# Designing a minibinder against a Blastococcus GGDEF protein

A leucine juts from a loop of this target toward a helix of the starting minibinder, which meets it with both nonpolar packing and a hydrogen bond to its backbone. The target is a GGDEF domain-containing protein from Blastococcus sp. BMG 8361, and the binder has 88 residues. All structures and outcomes here are computational predictions; nothing is measured in the laboratory.

Target sequence: MRNTVLRDDRGRPYAVGCVGIDVTDDRRREAQLHLQAQTDLLTGIANRGALFDELRARLADGDGCALLFCDLDQFKIVNDRYGHAVGDALLAETARRMAELGGPGDLVARFGGDEFVILSQGRSQHELAALADRVDEAVRRPWTGPRGPLSVGVSIGIAVASPGDDADELIGRADRAMYGAKSHPHRHGGPPRRADHAGD

Starting binder: SHYLELPGKLPRTREQRLAFPGLADRIVEVFREKFEGDEEQQAKLDRVEELRNRMAEAVEAKNRGKAGNLFFQIMALIIRLTIALLRQ

Co-folded model of the target and the binder:
């Protein structure tokens, strides 16, 4: 029994490390898991490895790209107050909302813990800022948790690729920009607030 | 011996994206037999079929970002199903 390497229309391998099931022996079917994991199993979006692979490919092709580095405000406090099962559900819901915002050329990934990245292509600086605003709005929208609506904030940094950037340099700039956003005074202190609907 | 494979990496070409939903369907058919009577795993398979249909629509609409995100959601479920199968 041999693994088959699938190739793109340029002859390059693209299907290494796949889920394989031998279907020619109906009596003794065998599942094989050849995992080069690119999927975050909690959230169902790309993981950190998939992000780096795609980013490196886009940078190598010379295509302009940018990324949004997103960090949930005070996520540890959500875990401490509501438990890790609620925190995990919040991460999964956050990922779902970010993935729904994705347009052509976008990849949404979980970088680690409560950190997310949107890799974008073909957007101007104005369009990137608008995407960040939409991400902020979507993440802040209350999530119906076990004890009623729960809302968390997000800090977002944007970086646009420059000629000669490698993946680490671009991510580092976006991360630093995100950290600068966390320094904004109105996000100082305290646990995440319950959803607040002004005017009610 | 024939070997049914599902790519573990994000499809990068339109041809690869077009092929993926059909490959996922063939894996689902195998899993439905293997998990007969297992309500939890059958629910996951129902979800895979839903996501697969949405992915096929996204590919036809040339929405690469949506297709890619749906690919990862499908893969998360398929991997969980494979782990469950290997533990039998």
């Amino acid at each position: 029994m041999r693994n088959t390497v699938l190739r793109d229309d340029r002859g390059r391998p693209y299907a290494v490390g796949c889920v394989g099931i031998d279907v020619t022996d109906d009596r003794r079917r065998e599942a094989q898991l050849h995992l080069q994991a690119q999927t975050d199993l909690l959230t169902g979006i790309a993981n950190r490895g998939a992000l780096f692979d795609e980013l490196r490919a886009r940078l190598a092709d010379g295509d302009g790209c940018a990324l949004l580095f997103c960090d949930l405000d005070q996520f540890k406090i959500v875990n401490d107050r509501y438990g890790h099962a609620v925190g995990d559900a919040l991460l999964a819901e956050t990922a779902r909302r970010m993935a729904e915002l994705g347009g052509p050329g976008d990849l949404v990934a979980r970088f680690g813990g409560d950190e997310f990245v949107i890799l974008s292509q073909g957007r101007s600086q104005h369009e990137l800022a608008a995407l960040a605003d939409r991400v902020d709005e979507a993440v802040r929208r209350p999530w119906t948790g076990p004890r009623g609506p729960l809302s968390v904030g997000v800090s977002i940094g944007i970086a646009v690729a420059s000629p000669g950037d490698d993946a680490d340099e671009l991510i580092g700039r976006a991360d630093r920009a995100m950290y600068g956003a966390k320094s904004h005074p109105h996000r100082h202190g305290g646990p995440p607030r319950r959803a607040d609907h002004a005017g009610d | 011996s024939h070997y049914l494979e599902l790519p573990g990496k994000l499809p990068r070409t339109r041809e690869q994206r077009l092929a993926f939903p059909g490959l996922a369907d063939r894996i689902v058919e195998v899993f439905r037999e293997k998990f007969e009577g297992d309500e939890e795993q059958q629910a996951k398979l129902d979800r895979v079929e839903e996501l697969r249909n949405r992915m096929a629509e996204a590919v036809e609409a040339k929405n690469r970002g949506k297709a890619g995100n749906l690919f990862f959601q499908i893969m998360a479920l398929i991997i969980r199903l494979t782990i469950a199968l290997l533990r039998q």

The binder's N-terminal loop runs along target residues C18 to T24, pairing backbone to backbone. Its third helix crosses target L35, that loop leucine, L41, and the patch around I45 and A46. Each variant is compared with the parent sequence, the best design up to that point.

## The N-terminal loop and the third helix

E5P+L10M ranks better than the start and becomes the parent sequence. In the binder's loop, E5 lies against target C18, whereas P5 meets T4. L10 gives a backbone hydrogen bond to target Q38, and the flexible M10 packs against E54. The pose shifts, adding contacts from binder L6 to target V19 and L35. Proline may stiffen the loop and methionine extend its reach, but their effects cannot be separated.

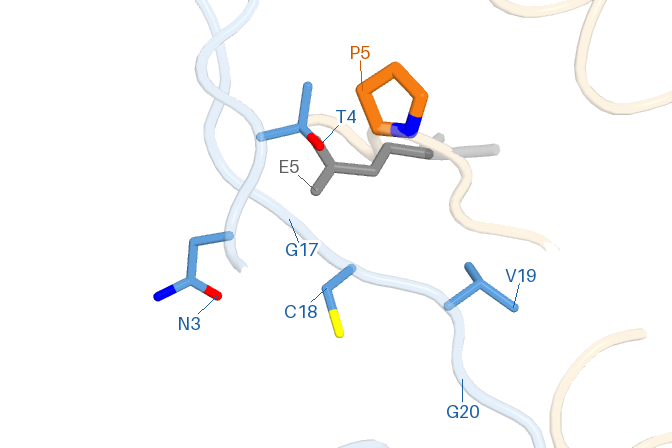
E5P near target T4, C18 and V19, with the old side chain in gray, the new one in orange and target residues in blue. In every panel, a dashed line is a polar contact in that particular model; the text goes by what most predictions agree on, which may be fewer bonds.

R12G+F72Y ranks far worse, and no reliable pose emerges. In the parent sequence, loop residue R12 forms a salt bridge with target E54, while F72 on the third helix nestles among target Q38, T39, I45, A46, A50 and L107. Glycine removes the charge, and tyrosine brings a hydroxyl to a largely nonpolar pocket. Either could be responsible.

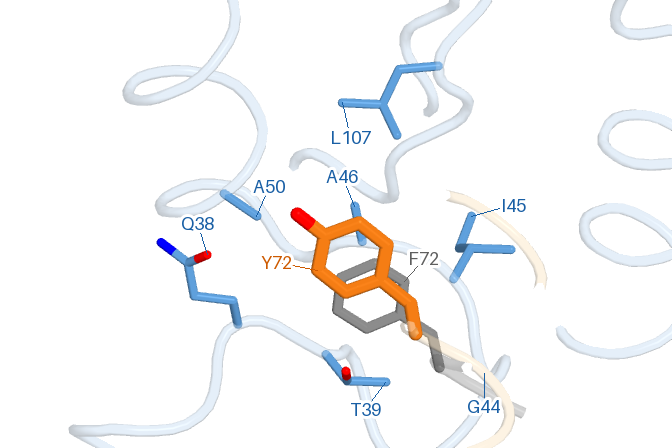
F72Y with target Q38, T39, I45, A46, A50 and L107.

K66D ranks worse. Near the start of the third helix, K66 only grazes target G103, and D66 holds no lasting contact. Farther away, binder L6 loses target V19, and I79 loses Q36 and T39. An added negative charge may be unwelcome near target E100 and D106, though the local contacts do not account for the result.

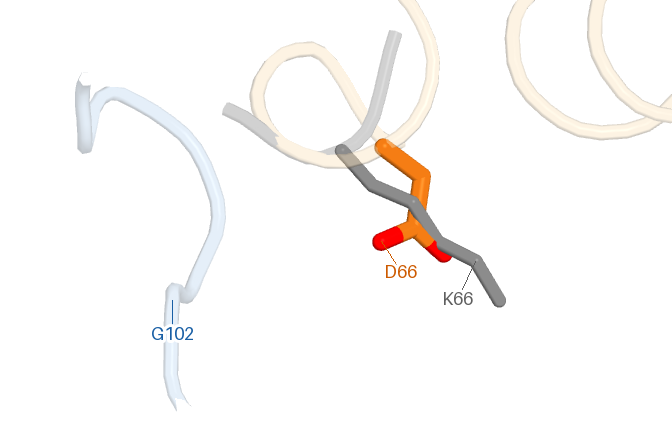
K66D beside target G102.

With N69L+I79Y, the design ranks far worse and the complex cannot be placed with confidence. Both positions lie on the third helix. N69 touches target A99 and hydrogen-bonds to the backbone of V108, which a leucine side chain cannot do. I79 fits among target L35, Q36, T39 and L41, where tyrosine may be too bulky. The variant does not show which matters more.

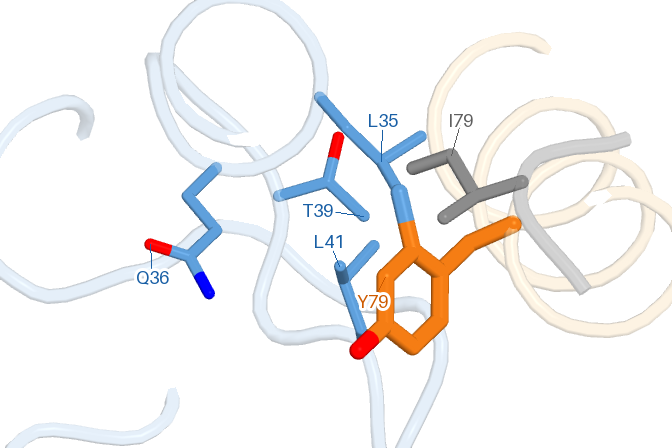
I79Y with target L35, Q36, T39 and L41.

## The first helix and the flanks of the third

Q16N ranks worse. On the binder's first helix, Q16 rests against target Y14; the shorter N16 instead meets target L6 and hydrogen-bonds to the backbone of R7. The pose moves, and binder P5, L6 and I79 each give up some packing. The new hydrogen bond seems not to repay that rearrangement.

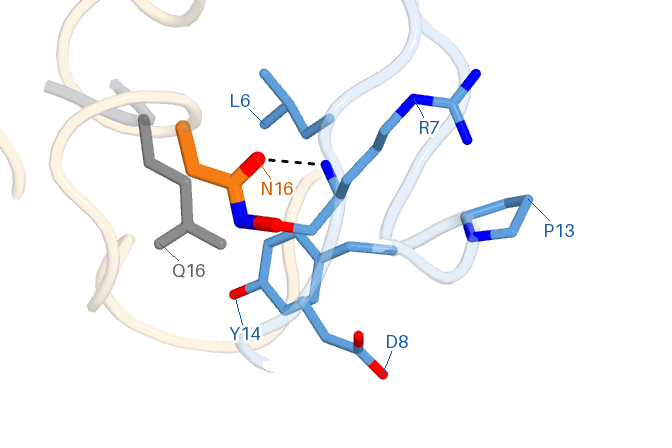
Q16N with target L6, R7 and Y14.

L86N ranks better and is carried forward. At the far end of the third helix, leucine and asparagine both lie against target R28. Elsewhere, binder P7 gains target Y14 and P5 loses T4. A polar amide plausibly suits a charged neighbor better than leucine does, although the contacts show no new bond there at this stage.

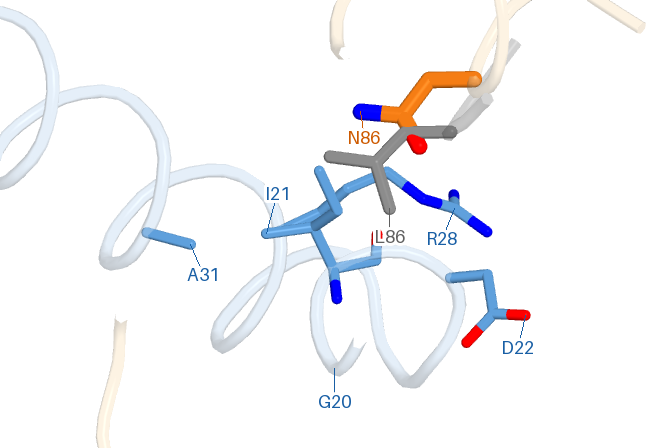
L86N near target R28 and A31.

N69Q also ranks better, so it joins the parent sequence. N69 packs against target A99 and V108 and bonds to the V108 backbone, while the longer Q69 retains only the A99 contact. As the pose shifts, binder L6 gains a backbone hydrogen bond with target V19 and Q16 leaves Y14. The benefit may come from how the whole binder settles; the V108 bond is evidently dispensable.

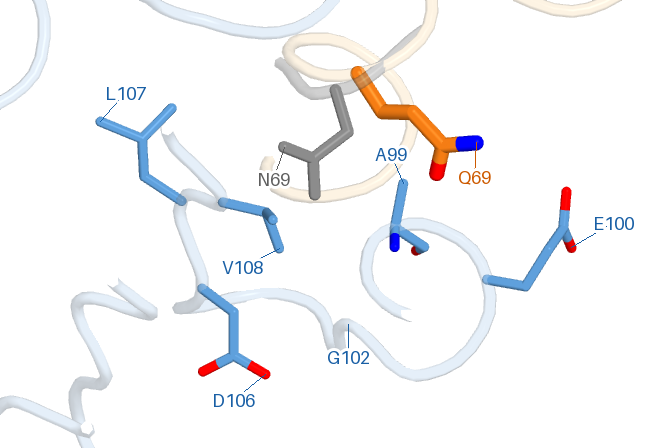
N69Q with target A99, L107 and V108.

## The central patch and the loop beside it

F72V+I78V ranks far worse, leaving no dependable model of the complex. F72 fills the pocket between target Q38, I45, A46 and their neighbors, while I78, farther along the helix, only brushes L35. Valine is smaller than either and less suited to a helix. An emptied pocket is the likelier cause, but neither mutation is tested alone.

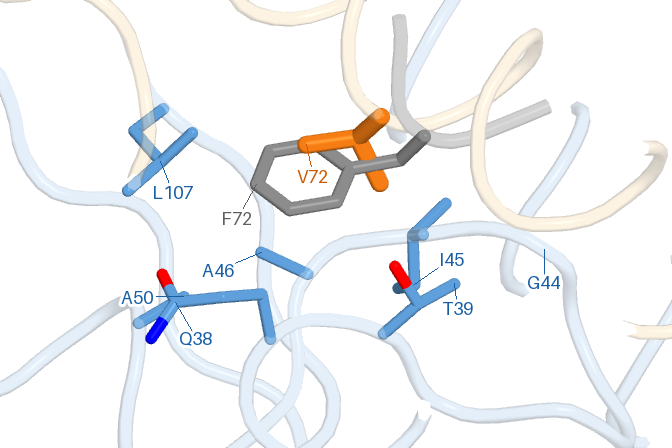
F72V with target Q38, T39, I45, A46, A50 and L107.

The pair K9P+Q73N ranks worse. Loop residue K9 lies against target Q38, and P9 touches both Q38 and Y14. On the third helix, Q73 makes a backbone-to-backbone hydrogen bond with target G44, and N73 still bonds to that backbone. The shifted pose adds contacts with target V23 and H34 but breaks the bond from binder M10 to Q38. These exchanges give no clear explanation, and the added contacts do not make a better design.

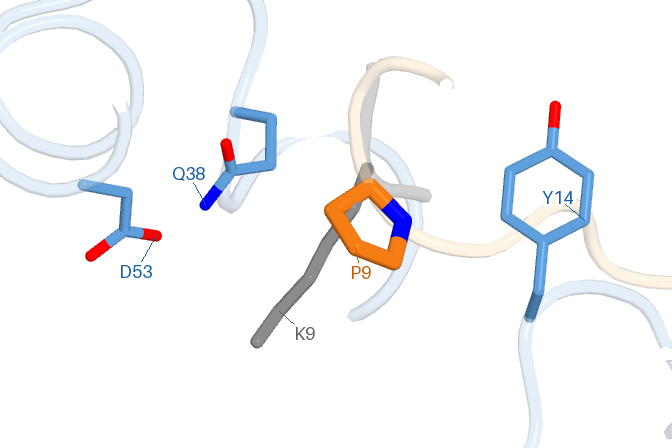
K9P with target Y14, Q38 and D53.

M75F ranks far worse. From the middle of the third helix, M75 reaches target L35 and T39, but F75 keeps only L35. Both side chains are hydrophobic, so shape is the probable issue: methionine can bend into a space that a rigid ring may not fit.

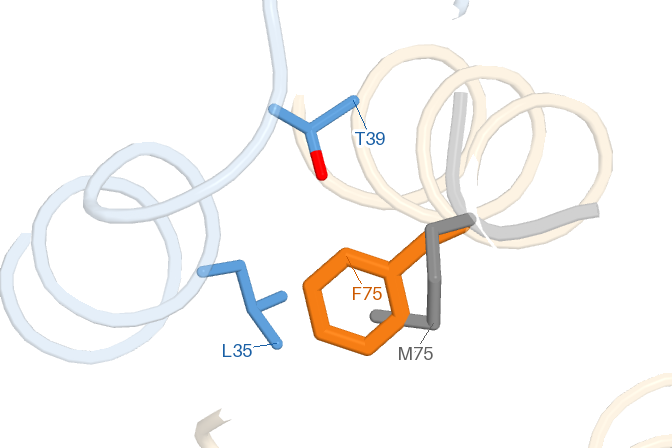
M75F against target L35 and T39.

On its own, R12Y ranks far worse and yields no trustworthy pose. Tyrosine cannot reproduce the salt bridge between binder R12 and target E54. Together with the earlier glycine variant, this suggests that the acidic face of that target helix needs a long, positively charged partner.

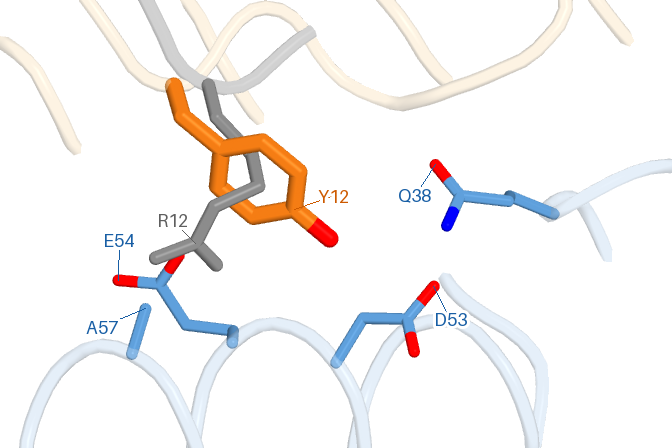
R12Y with target D53, E54 and A57.

## The ends of the third helix and the nearby loops

R64P+T82I ranks better and becomes the parent sequence. At the start of the third helix, R64 scarcely reaches target P104 and Q121, whereas P64 packs against P104. Near the other end, T82 skims target I21, Q32 and L35, and I82 settles against R28, which N86 now leaves. Binder R12 adds a salt bridge to target D61, and P11 and Q16 gain Y14. Proline is well suited to a helix's first turn, and isoleucine offers more nonpolar surface to an arginine's stem, so either or both may help.

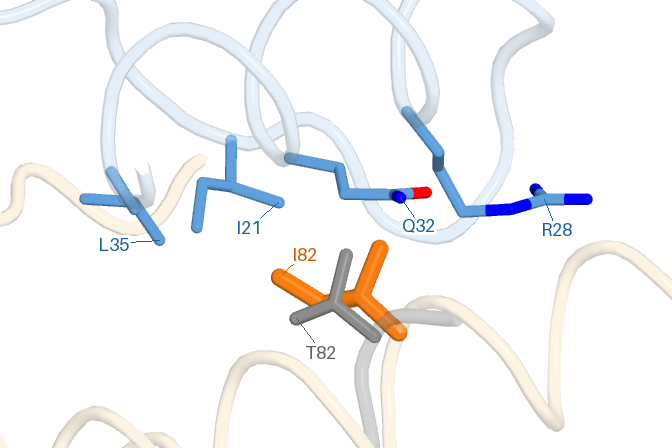
T82I with target I21, R28, Q32 and L35.

T13V ranks far worse, and its pose is too uncertain to interpret. T13 sits just before the binder's first helix, against target D9. Valine has nearly the same shape but no hydroxyl. That group may cap the helix or make the aspartate a more comfortable neighbor, though packing alone does not establish either role.

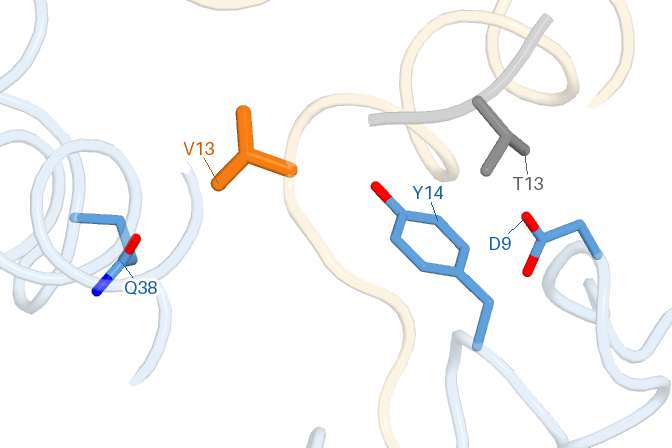
T13V, laid onto the earlier design's pose, with target D9, Y14 and Q38.

S1N ranks about the same and is not kept. The binder's terminal serine makes only glancing contact with target D22 and T24, and asparagine finds no steady partner. Binder L23 picks up target Y14 without evident benefit. This chain end appears to contribute little.

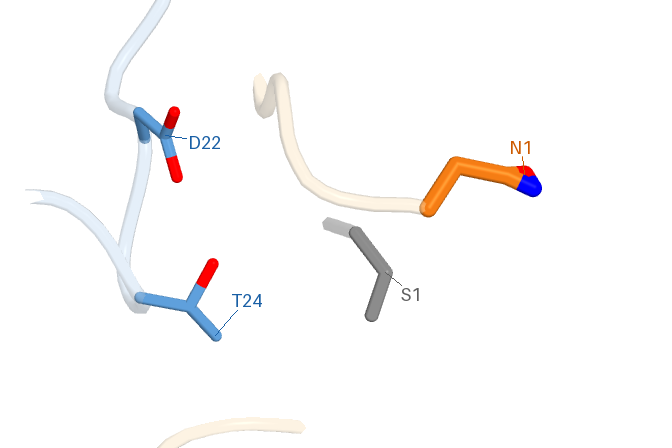
S1N near target D22 and T24.

Q16D leaves the ranking essentially unchanged, and the parent sequence stands. Q16 now rests against target D8 and Y14; D16 disengages, and binder P11 also loses Y14. These contacts therefore seem optional. The earlier setback with asparagine, on a different parent sequence, may owe more to its shifted pose than to the loss of glutamine.

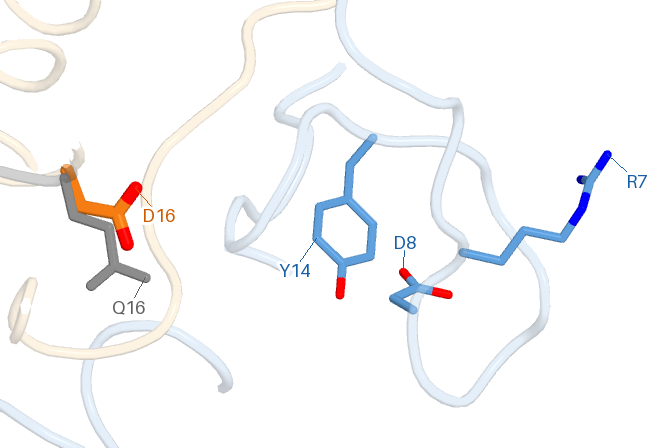
Q16D with target R7, D8 and Y14.

N63R ranks far worse. In the loop leading into the third helix, N63 lies against target P104, while R63 makes no stable contact. Binder R12 also loses its bridge to target D61, and P11 leaves Y14. A compact residue may be needed to shape this turn, with effects reaching across the interface.

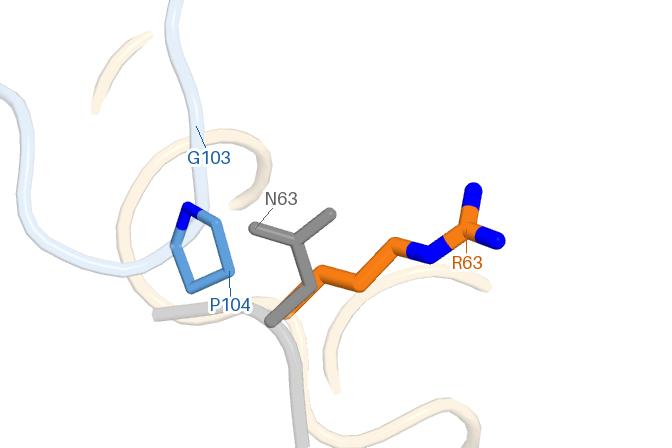
N63R beside target G103 and P104.

## The hydrophobic contacts and the paired backbone

L23W+I79W ranks far worse. L23 on the first helix touches target L6, and W23 loses that contact. W79 keeps target L35 and L41 but trades Q36 and T39 for Q32. Binder R80 stops packing against target L41, M10 leaves E54, and the bridge from R12 to D61 disappears. Crowding at position 79 would fit the tyrosine variant too, but both carry a second mutation.

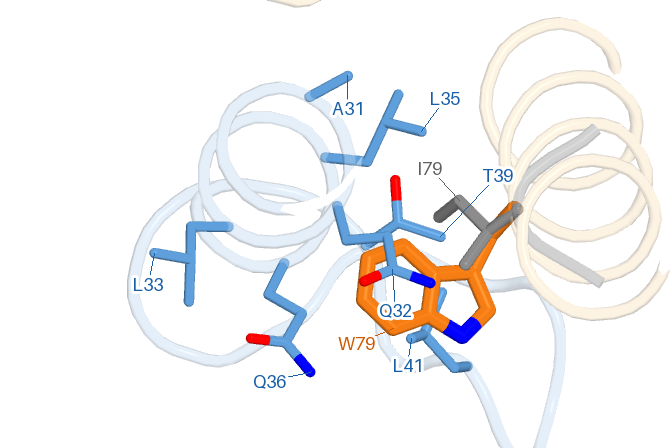
I79W with target Q32, L35, Q36, T39 and L41.

L4F+G8P ranks level with the parent sequence and is not adopted. In the N-terminal loop, L4 pairs its backbone with target I21, whereas F4 only skirts V19, G20 and I21. G8 hardly meets target H34 and Q38, and P8 packs against H34. Binder F72 also loses target Q38. Gains and losses may cancel, or each may simply be small.

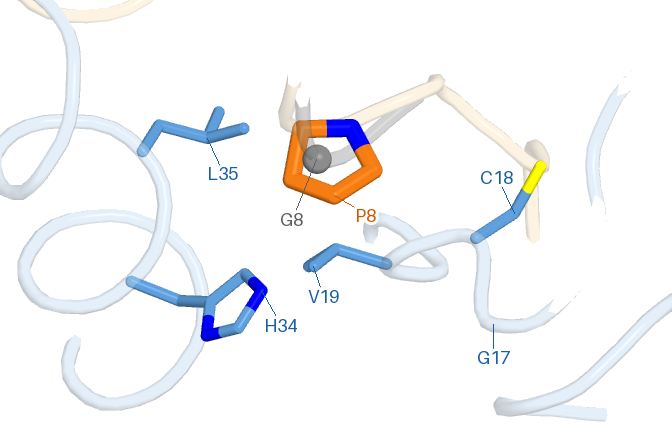
G8P with target V19, H34 and L35.

## What the target asks of a binder

The best design carries E5P+L10M+R64P+N69Q+T82I+L86N. It ranks far better than the start, with a confidently predicted interface.

Final binder: SHYLPLPGKMPRTREQRLAFPGLADRIVEVFREKFEGDEEQQAKLDRVEELRNRMAEAVEAKNPGKAGQLFFQIMALIIRLIIALNRQ

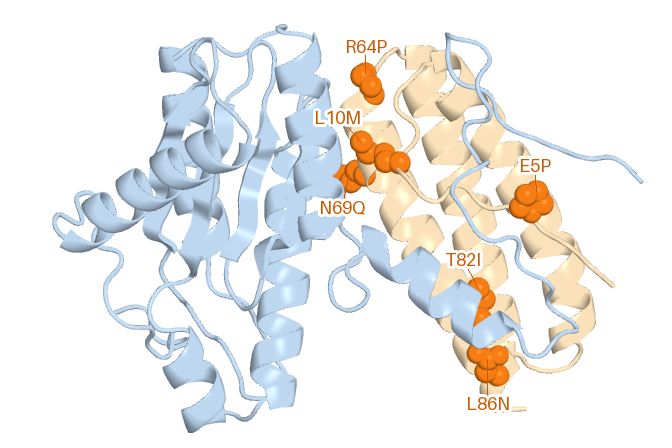
The final complex, with the target in pale blue, the binder in pale orange and side chains that differ from the start as orange spheres.

The predictions favor a closely fitted hydrophobic face on the third helix: phenylalanine at binder position 72 by target I45 and A46, flexible methionine at 75 against L35, and isoleucine at 79 between L35 and L41. The evidence is direct for M75, while F72 and I79 are changed only in pairs. Binder Q73 and R80 border this face with hydrogen bonds to the backbone of target G44 and L41.

In the N-terminal loop, the models favor arginine at 12 for target E54 and D61, and threonine at 13 beside D9. Binder H2 and L4 pair with the backbone of target V23 and I21, while P5 and M10 are supported only together. Toward target P104 and A99, the preferred binder residues are a compact N63 and a polar Q69. Toward target R28, polar N86 is favored and forms a hydrogen bond in the final model. P64 and I82, also supported only as a pair, add packing at the two ends of the helix.

The predictions argue against larger aromatics on the central face, a smaller or hydroxylated residue at 72, loss of the charge at 12 or the hydroxyl at 13, arginine at 63 and aspartate at 66. Position 1 looks tolerant, and position 16 accepts aspartate on the later parent sequence, though asparagine ranks worse on an earlier one.